# Fitting a minibinder to Vibrio ribonuclease H

The surface this minibinder covers on Vibrio ribonuclease H is largely helical, with loops and strands at its edges. Exposed aromatic rings sit among charged side chains, offering both hydrophobic patches and polar partners.

Target sequence: MTQARCSIYIGVSVYKDQGAIGIAVYDDTQTLSGSHRLLIDRPTDSAELELIACIEGLRYAIDGDVIYSSSDFCVRGYNEWLDDWKRRGWRKSDKKPVAYRQLWQLVDEERSKKFVDVRKLRSSPELDLAYRLAKEELEEEAH

Starting binder, 83 residues in three helices and their loops: SELEELEEELEKLKKEFRKEYKSGKGPSRSGKSSGKVSPELREKMREAISKIYKAKYGKVEDPTEEEEEEILKKEKKSKKKKR

Computed backbone of the complex, before any changes:
Amino acid sequence: MTQARCSIYIGVSVYKDQGAIGIAVYDDTQTLSGSHRLLIDRPTDSAELELIACIEGLRYAIDGDVIYSSSDFCVRGYNEWLDDWKRRGWRKSDKKPVAYRQLWQLVDEERSKKFVDVRKLRSSPELDLAYRLAKEELEEEAH
Amino acid sequence: SELEELEEELEKLKKEFRKEYKSGKGPSRSGKSSGKVSPELREKMREAISKIYKAKYGKVEDPTEEEEEEILKKEKKSKKKKR
């Protein structure tokens, strides 16, 4: 039997000049099977953190896994805009640079190795846990 | 409708994906390499999803800098309640 599909929920927290990400992993019976949190101890913003969390989720994922994010920027970029940016040599149709280009390049690198779906989710207990993990990491480890 | 047809195609591809996943030597949870589901099927799945998103949003072009800032501003507002 192949390895069970997982649902991966990503969340972030930003306070002052620091941030953190949280990741909650649920197996195919929707039972919590893992969690992860990481301090990003440098100036950052929510968009950067959502992409970092997405990259970490993609690195963990295998074929058939799903990542849930509340970020329209992350989800639409992954599913709609990324291929266009690649074709244009990482320049937007309006000639402006791609915002967060290096992170999007890492997303593309991880995405190309496997099929992982990234879906928009506004709210759920699982997503709330991912956000709580990020907030707790920031509160516990940030200085 | 076009969206319904695109979603039906995706569901058909999902069935193919599950068959390959079950019959193959499943990918490692470490996720470094997967030879169990063909690259061709993965690409078909990605294309099917992209078509659905473009149909949903009335695809024109990638967002302008101004449109990106609006999206990000809305996300910041929704997240302040959780901090």
């Amino acid at each position: 039997m192949t390895q069970a599909r997982c649902s991966i929920y990503i969340g972030v927290s930003v306070y002052k000049d620091q941030g953190a990400i949280g990741i909650a992993v649920y197996d195919d019976t929707q039972t919590l099977s893992g969690s992860h949190r990481l301090l990003i101890d440098r100036p950052t913003d929510s968009a950067e953190l959502e992409l970092i969390a997405c990259i970490e989720g993609l690195r963990y994922a295998i074929d058939g896994d799903v990542i849930y994010s509340s970020s329209d920027f992350c989800v639409r970029g992954y599913n709609e805009w990324l291929d266009d940016w690649k074709r244009r040599g990482w320049r937007k149709s309006d000639k402006k640079p791609v915002a967060y280009r290096q992170l999007w390049q890492l997303v593309d690198e991880e995405r190309s190795k496997k099929f992982v779906d990234v879906r928009k989710l506004r709210s759920s207990p699982e997503l709330d846990l991912a956000y709580r993990l990020a907030k707790e990491e920031l509160e516990e480890e940030a200085h | 409708s076009e969206l319904e047809e695109l979603e039906e195609e995706l569901e058909k591809l999902k069935k193919e994906f599950r068959k390959e996943y079950k019959s193959g030597k499943g990918p490692s949870r470490s996720g470094k390499s997967s030879g169990k589901v063909s690259p061709e099927l993965r690409e078909k799945m990605r294309e099917a999803i992209s078509k659905i998103y473009k149909a949903k949003y009335g695809k024109v072009e990638d967002p302008t800098e101004e449109e990106e800032e609006e999206i990000l501003k809305k996300e910041k507002k929704s997240k302040k309640k959780k901090r």

Every structure and binding verdict here comes from computation, with no experiment behind it. Each mutant is compared with the baseline, the best design so far. All changes are in the binder, and the residues they touch belong to the target.

## The loop between helices 2 and 3

What is the expected effect of Tyr21→Leu, Lys59→Ser and Asp62→Leu? Tyr21 rests against Thr2 and Asp63, and Lys59 has no regular partner. Asp62 hydrogen-bonds to Trp85 and Ser93 and forms a salt bridge with Arg88.

Predicted binding is much weaker, with no reliable placement on the target. Leucine cannot supply Asp62's polar bonds, a plausible cause, though simultaneous changes leave the blame uncertain.

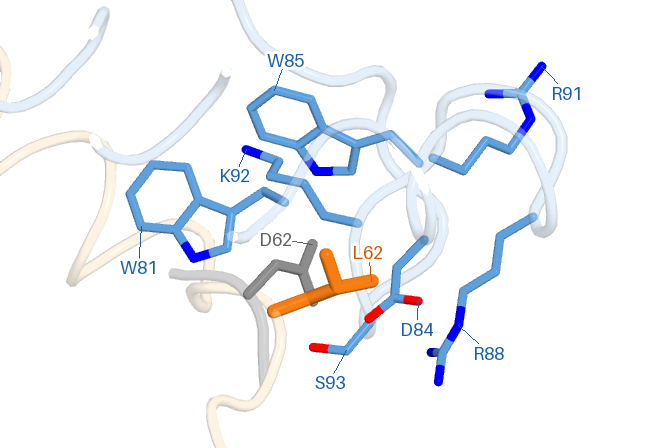
Asp62→Leu near Trp85, Arg88 and Ser93, with the old side chain gray, the new one orange and target residues blue. In every panel, a dashed line is a polar contact in that particular model; only those that persist from model to model count as bonds in the text.

How would you rate Lys59→Met, Asp62→Thr and Glu68→Leu for predicted affinity? Beyond the Asp62 network, this involves Glu68, which lies against Phe73 and pairs with Lys92.

Strongly negative, most likely, and the docking is uncertain. Removing both carboxylates may leave the target's Arg88 and Lys92 short of partners.

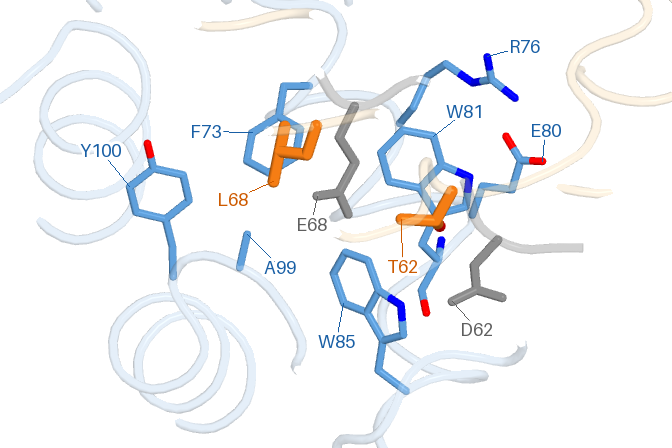
Asp62→Thr and Glu68→Leu, overlaid on the baseline pose near Phe73, Trp81 and Trp85.

## Helix 2 and the hydrophobic patches

Do Lys22→Gln, Arg42→Gln and Lys54→Tyr improve modelled binding? Lys22 grazes Thr2 and Lys54 leans on Glu80. Arg42 pairs with Asp63, bonds to the Lys113 backbone and lies along Lys114 and Phe115.

No, predicted binding is far worse, with no dependable pose. Losing positive charge beside two target acids could explain it.

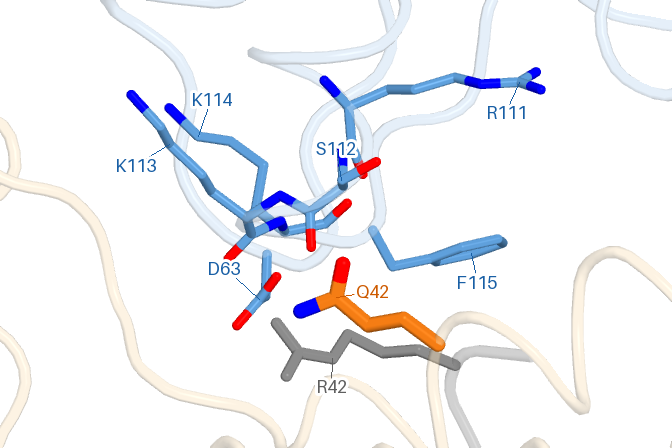
Arg42→Gln near Asp63, Lys113, Lys114 and Phe115.

What should we expect from Met45→Phe, Leu72→Lys and Arg83→Glu? Met45 touches Phe115, Leu72 sits against Ala47 and Phe73, and Arg83 only brushes Val14.

Computed binding falls sharply, and no convincing complex emerges. A rigid ring at 45 may fit poorly, while lysine at 72 would bring charge onto a nonpolar patch.

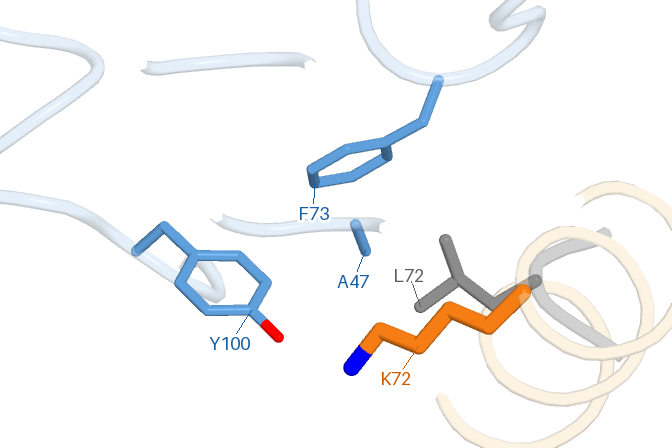
Leu72→Lys near Ala47, Phe73 and Tyr100.

Are Met45→Ile, Tyr53→Ile and Ile71→His positive, negative or null for predicted affinity? Met45 meets Phe115, Tyr53 spans Val75, Asn79 and Glu80, and Ile71 nestles against Asp72, Phe73 and Trp81.

Very negative, most likely, leaving the binder's position unresolved. Isoleucine lacks Tyr53's reach and its hydrogen bond to Asn79, and histidine may be too polar for the site at 71.

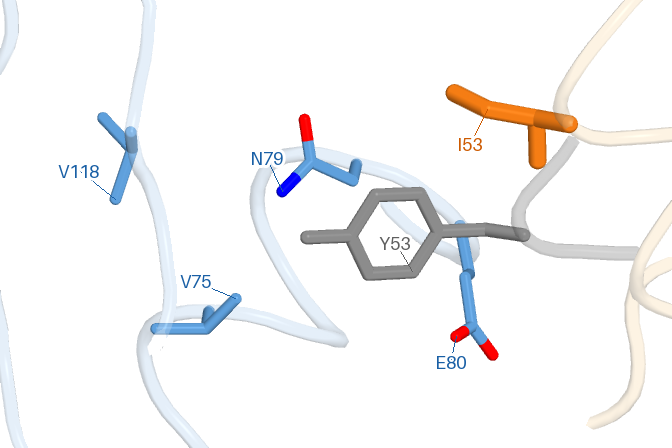
Tyr53→Ile near Val75, Asn79 and Glu80.

Do Leu72→Ile, Lys82→Val and Arg83→Asp help? Leu72 covers Ala47 and Phe73, while Lys82 and Arg83 skim Arg122 and Val14, respectively.

No, modelled binding is worse. Ile72 keeps both partners, Val82 and Asp83 make no lasting contact, and the binder's Lys79 gains a hydrogen bond to Tyr131. These contacts don't clearly explain the decline.

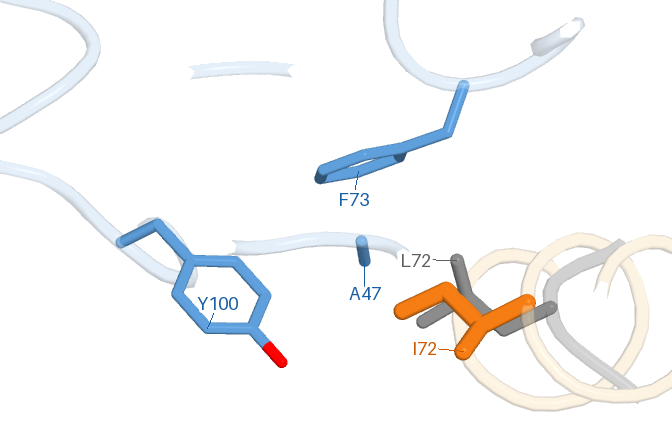
Leu72→Ile beside Ala47 and Phe73.

What is the likely outcome of Met45→Leu, Ile49→Val and Tyr57→Lys? Met45 and Ile49 share Phe115, Ile49 also reaches Asn79, and Tyr57 lies against Arg76.

Binding is expected to diminish. Leu45 and Val49 still touch Phe115, but Asn79 loses both its contact with position 49 and its hydrogen bond to the binder's Tyr53. Lys57 puts a positive charge beside Arg76. Looser packing and repulsion may both contribute.

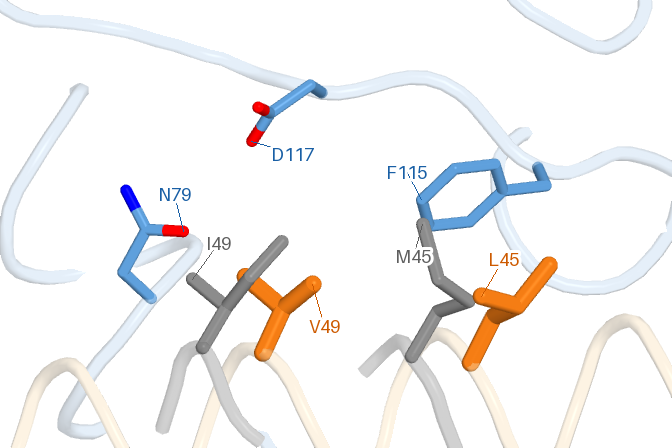
Ile49→Val and Met45→Leu near Asn79 and Phe115.

How do Arg42→Lys, Ile49→Met and Arg83→Asn rate? Arg42 pairs with Asp63, Ile49 fits against Asn79 and Phe115, and Arg83 scarcely reaches Val14.

The prediction is strongly negative, with no trustworthy binding mode. Lysine preserves the charge at 42, so the loss of isoleucine's compact, branched shape at 49 is one suspect.

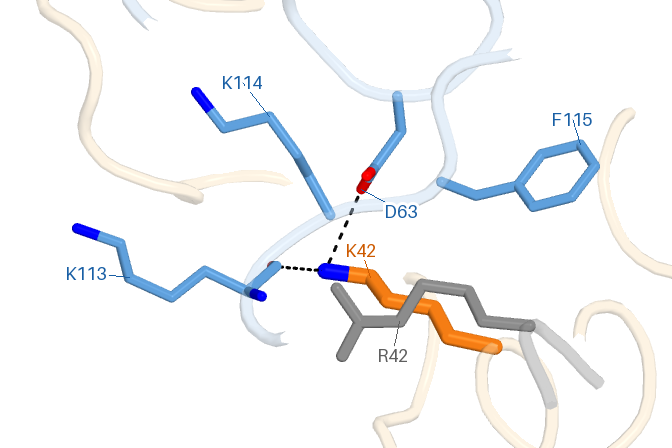
Arg42→Lys near Asp63, Lys114 and Phe115.

## Helix 3 and the far end of helix 1

Do Glu61→Asp, Thr64→Val and Leu72→Tyr strengthen computed binding? Glu61 hydrogen-bonds to Ser93, Thr64 lightly touches Lys92 and Asp94, and Leu72 contacts Ala47 and Phe73.

No, the prediction is far worse, and the binder finds no clear seat. Tyrosine may be too bulky at 72, where even isoleucine appeared in a mutant predicted to be weaker.

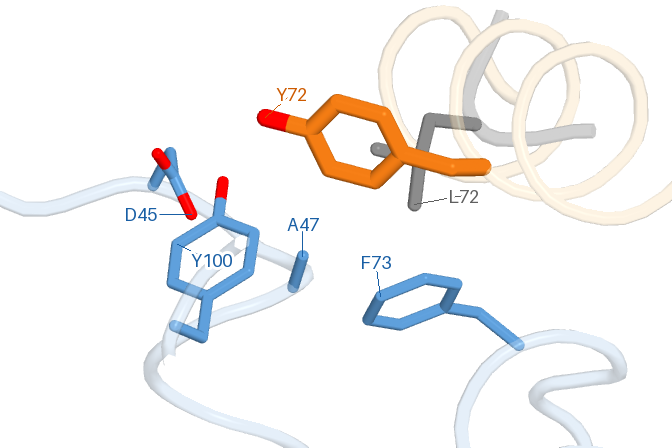
Leu72→Tyr, overlaid on the baseline pose near Ala47 and Phe73.

What do you expect from Tyr21→Leu, Lys25→Glu and Glu75→Asp? Tyr21 touches Thr2 and Asp63, and Lys25 has no regular partner. Glu75 hydrogen-bonds to Ser71 and the backbone of Asp72 and Phe73.

Predicted binding improves, so all three changes enter the baseline. Leu21 and Glu25 make only glancing contacts, while Asp75 keeps the hydrogen bonds and settles against Asp72. The shorter acid may fit this backbone site better, despite the nearby negative charge, but its contribution isn't isolated.

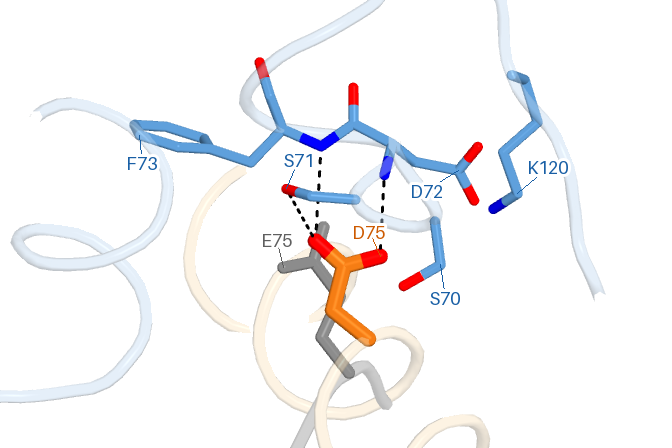
Glu75→Asp beside Ser71, Asp72 and Phe73.

How would you rate Phe17→Asn, Ser28→Trp and Glu68→Gln? Phe17 lies across Asp63, Gly64 and Phe115, Ser28 grazes Ile62, and Glu68 meets Phe73 and Lys92.

Heavily negative, most likely, with no credible docked structure. Asparagine gives up an aromatic surface and glutamine a salt bridge, and either loss could matter.

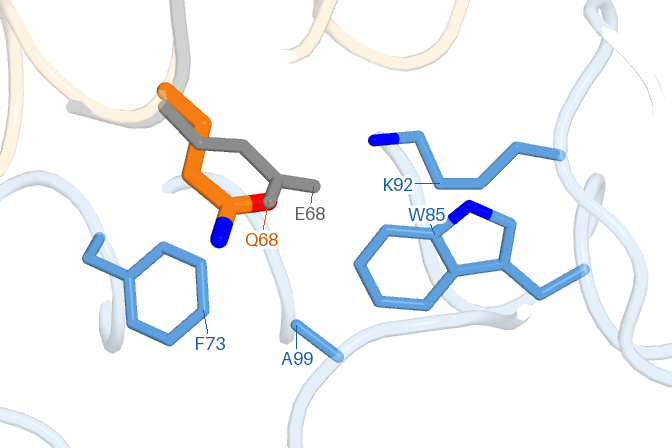
Glu68→Gln near Phe73 and Lys92.

## Charged contacts across the interface

Do Arg29→Pro, Arg42→Gln and Asp62→Glu improve predicted binding? Arg29 pairs with the target's Asp65 and bonds to the Ala4 backbone. Arg42 now bonds to the Ser112 backbone, and Asp62 holds Trp85, Arg88 and Ser93.

No, computed binding is much worse and the pose is unreliable. Glutamate retains the charge at 62, but its extra carbon may misalign the network. Glutamine at 42 also appears in a second poor mutant.

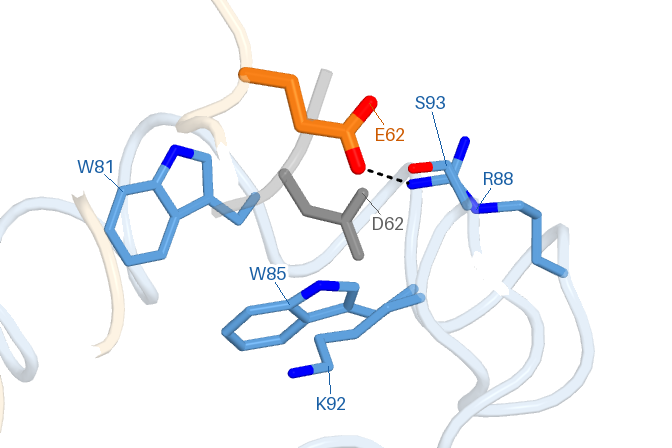
Asp62→Glu near Trp85, Arg88 and Ser93.

What is the expected result of Tyr57→Lys, Asp62→Glu and Asp75→Glu? Tyr57 rests on Arg76, Asp62 ties into the Trp85 site, and Asp75 bonds to Ser71 and the adjoining backbone.

Modelled binding is far weaker, in a shifted pose. Glu62 loses the network and sits near Asp84, Glu75 loses its backbone bonds and approaches Glu50, and Lys57 meets Arg76. Each now faces a like charge, suggesting that length matters alongside sign.

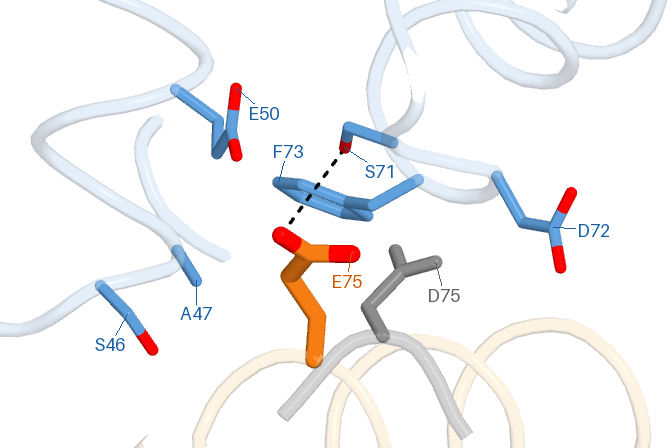
Asp75→Glu near Glu50, Ser71 and Phe73, with the old binder overlaid on the new pose.

Are Arg42→Lys, Glu65→Asp and Lys82→Met positive, negative or null? Arg42 bonds to the Ser112 backbone and flanks Lys114 and Phe115, Glu65 pairs with Lys96, and Lys82 bonds to the Arg122 backbone.

The prediction is positive, and this mutant becomes the baseline. Lys42 forms a salt bridge with Asp63 and bonds to the Lys113 backbone, Asp65 switches to Lys92, and Met82 meets Tyr131. Better charge pairing may be responsible. Lysine at 42 is evidently acceptable here, despite its earlier company.

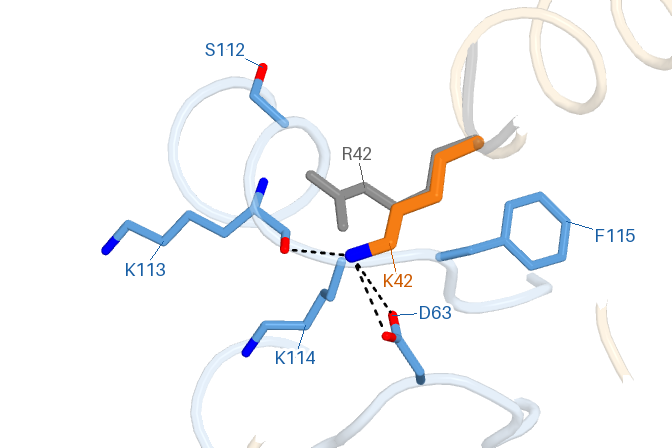
Arg42→Lys beside Asp63, Lys113 and Phe115.

## The edges of the interface

Do Lys44→Arg, Ala48→Val and Met82→Lys help? Neither Lys44 nor Ala48 consistently touches the target, while Met82 leans on Tyr131.

No, the prediction is roughly neutral, and the baseline stays. Arg44 and Val48 remain unengaged. Lys82 reaches Tyr131 and the Arg122 backbone, though the binder's Asp62 loses its salt bridge. Either long side chain seems to serve at 82, hinting that the previous gain came from 42 or 65.

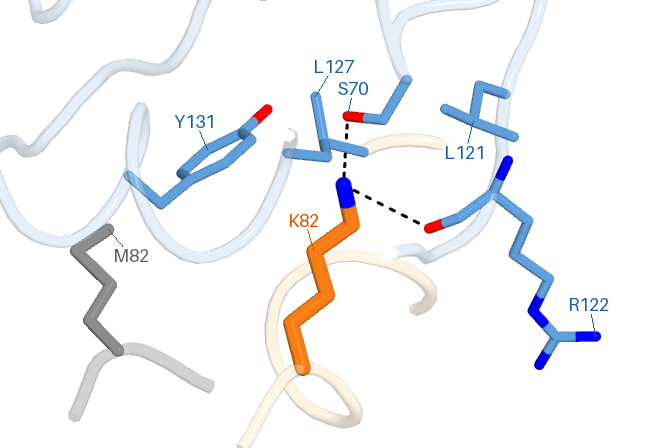
Met82→Lys near Arg122 and Tyr131, with the old binder overlaid on the new pose.

What is the likely effect of Ser28→Ala, Tyr53→Lys and Asp62→Glu? Ser28 brushes Ile62, Tyr53 covers Val75, Arg76, Asn79 and Glu80, and Asp62 binds Trp85, Arg88 and Ser93.

A steep loss of binding is predicted, with no well-defined complex. Lysine would swap a broad ring for a positive charge near Arg76, and glutamate may again be too long at 62.

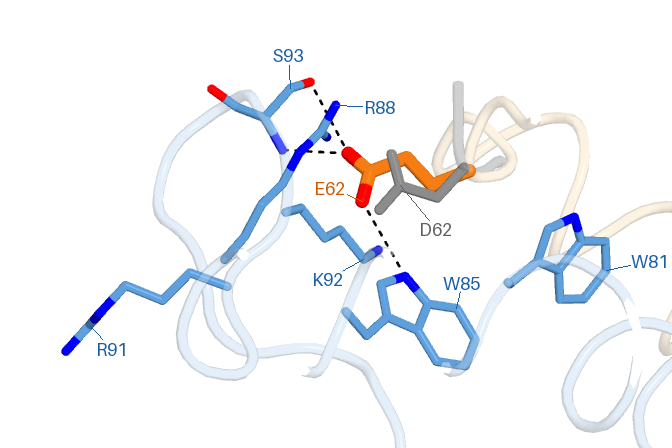
Asp62→Glu near Trp81, Trp85, Arg88 and Ser93.

How do Arg29→Gln, Lys59→Ser and Glu61→Asp rate for predicted affinity? Arg29 touches Cys6, Tyr60 and Ile62 and pairs with the target's Asp65. Lys59 skims Glu80, and Glu61 engages Arg88 and Ser93.

Positive, most likely, and all three are kept. Gln29 lets go of the target, while Ser59 hydrogen-bonds to Arg76 and Glu80. Asp61 keeps the Arg88 salt bridge despite nearing Asp84, and the binder's Lys54 gains a bond to the Glu80 backbone. The new bonds may outweigh Arg29's lost contacts. Ser59 and Asp61 both appeared in poor mutants earlier, a reminder that grouped changes can hide acceptable ones.

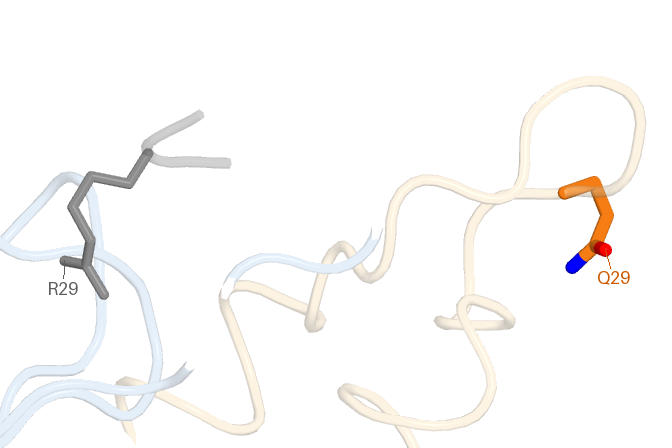
Arg29→Gln, with the old binder overlaid on the new pose and no target residue close enough to draw.

## What this surface asks of a binder

That last mutant is the best overall, with a confidently modelled interface and predicted binding far better than the start's.

Final sequence: SELEELEEELEKLKKEFRKELKSGEGPSQSGKSSGKVSPELKEKMREAISKIYKAKYGSVDDPTDEEEEEILKKDKKSKKKMR

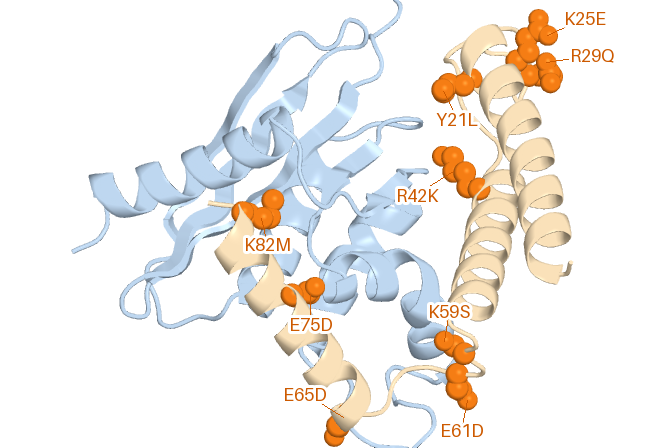
The final complex, with the target pale blue, the binder pale orange and side chains that differ from the start as orange spheres.

The predictions favor a binder that covers two hydrophobic patches: Phe17, Met45 and Ile49 around the target's Phe115, and Ile71 and Leu72 around its Phe73. Between them, the binder's Tyr53 and Tyr57 lay their rings along the helix carrying Arg76 and Asn79.

They also favor precisely sized polar groups. The binder's Asp62 serves the target's Trp85, Arg88 and Ser93, and every mutant replacing it fares far worse. Its Asp75 suits the backbone beside Ser71, and its acids at 65 and 68 pair with Lys92. Position 42 does best with a positive charge near the target's Asp63, and 59 with a small hydroxyl near Arg76 and Glu80.

The predictions argue against lengthening Asp62, placing lysine at 53 or 57, and putting bulk or charge at 72. Binder positions 44, 48 and 82 look more forgiving. Because changes always come in groups, each single-residue preference remains an inference.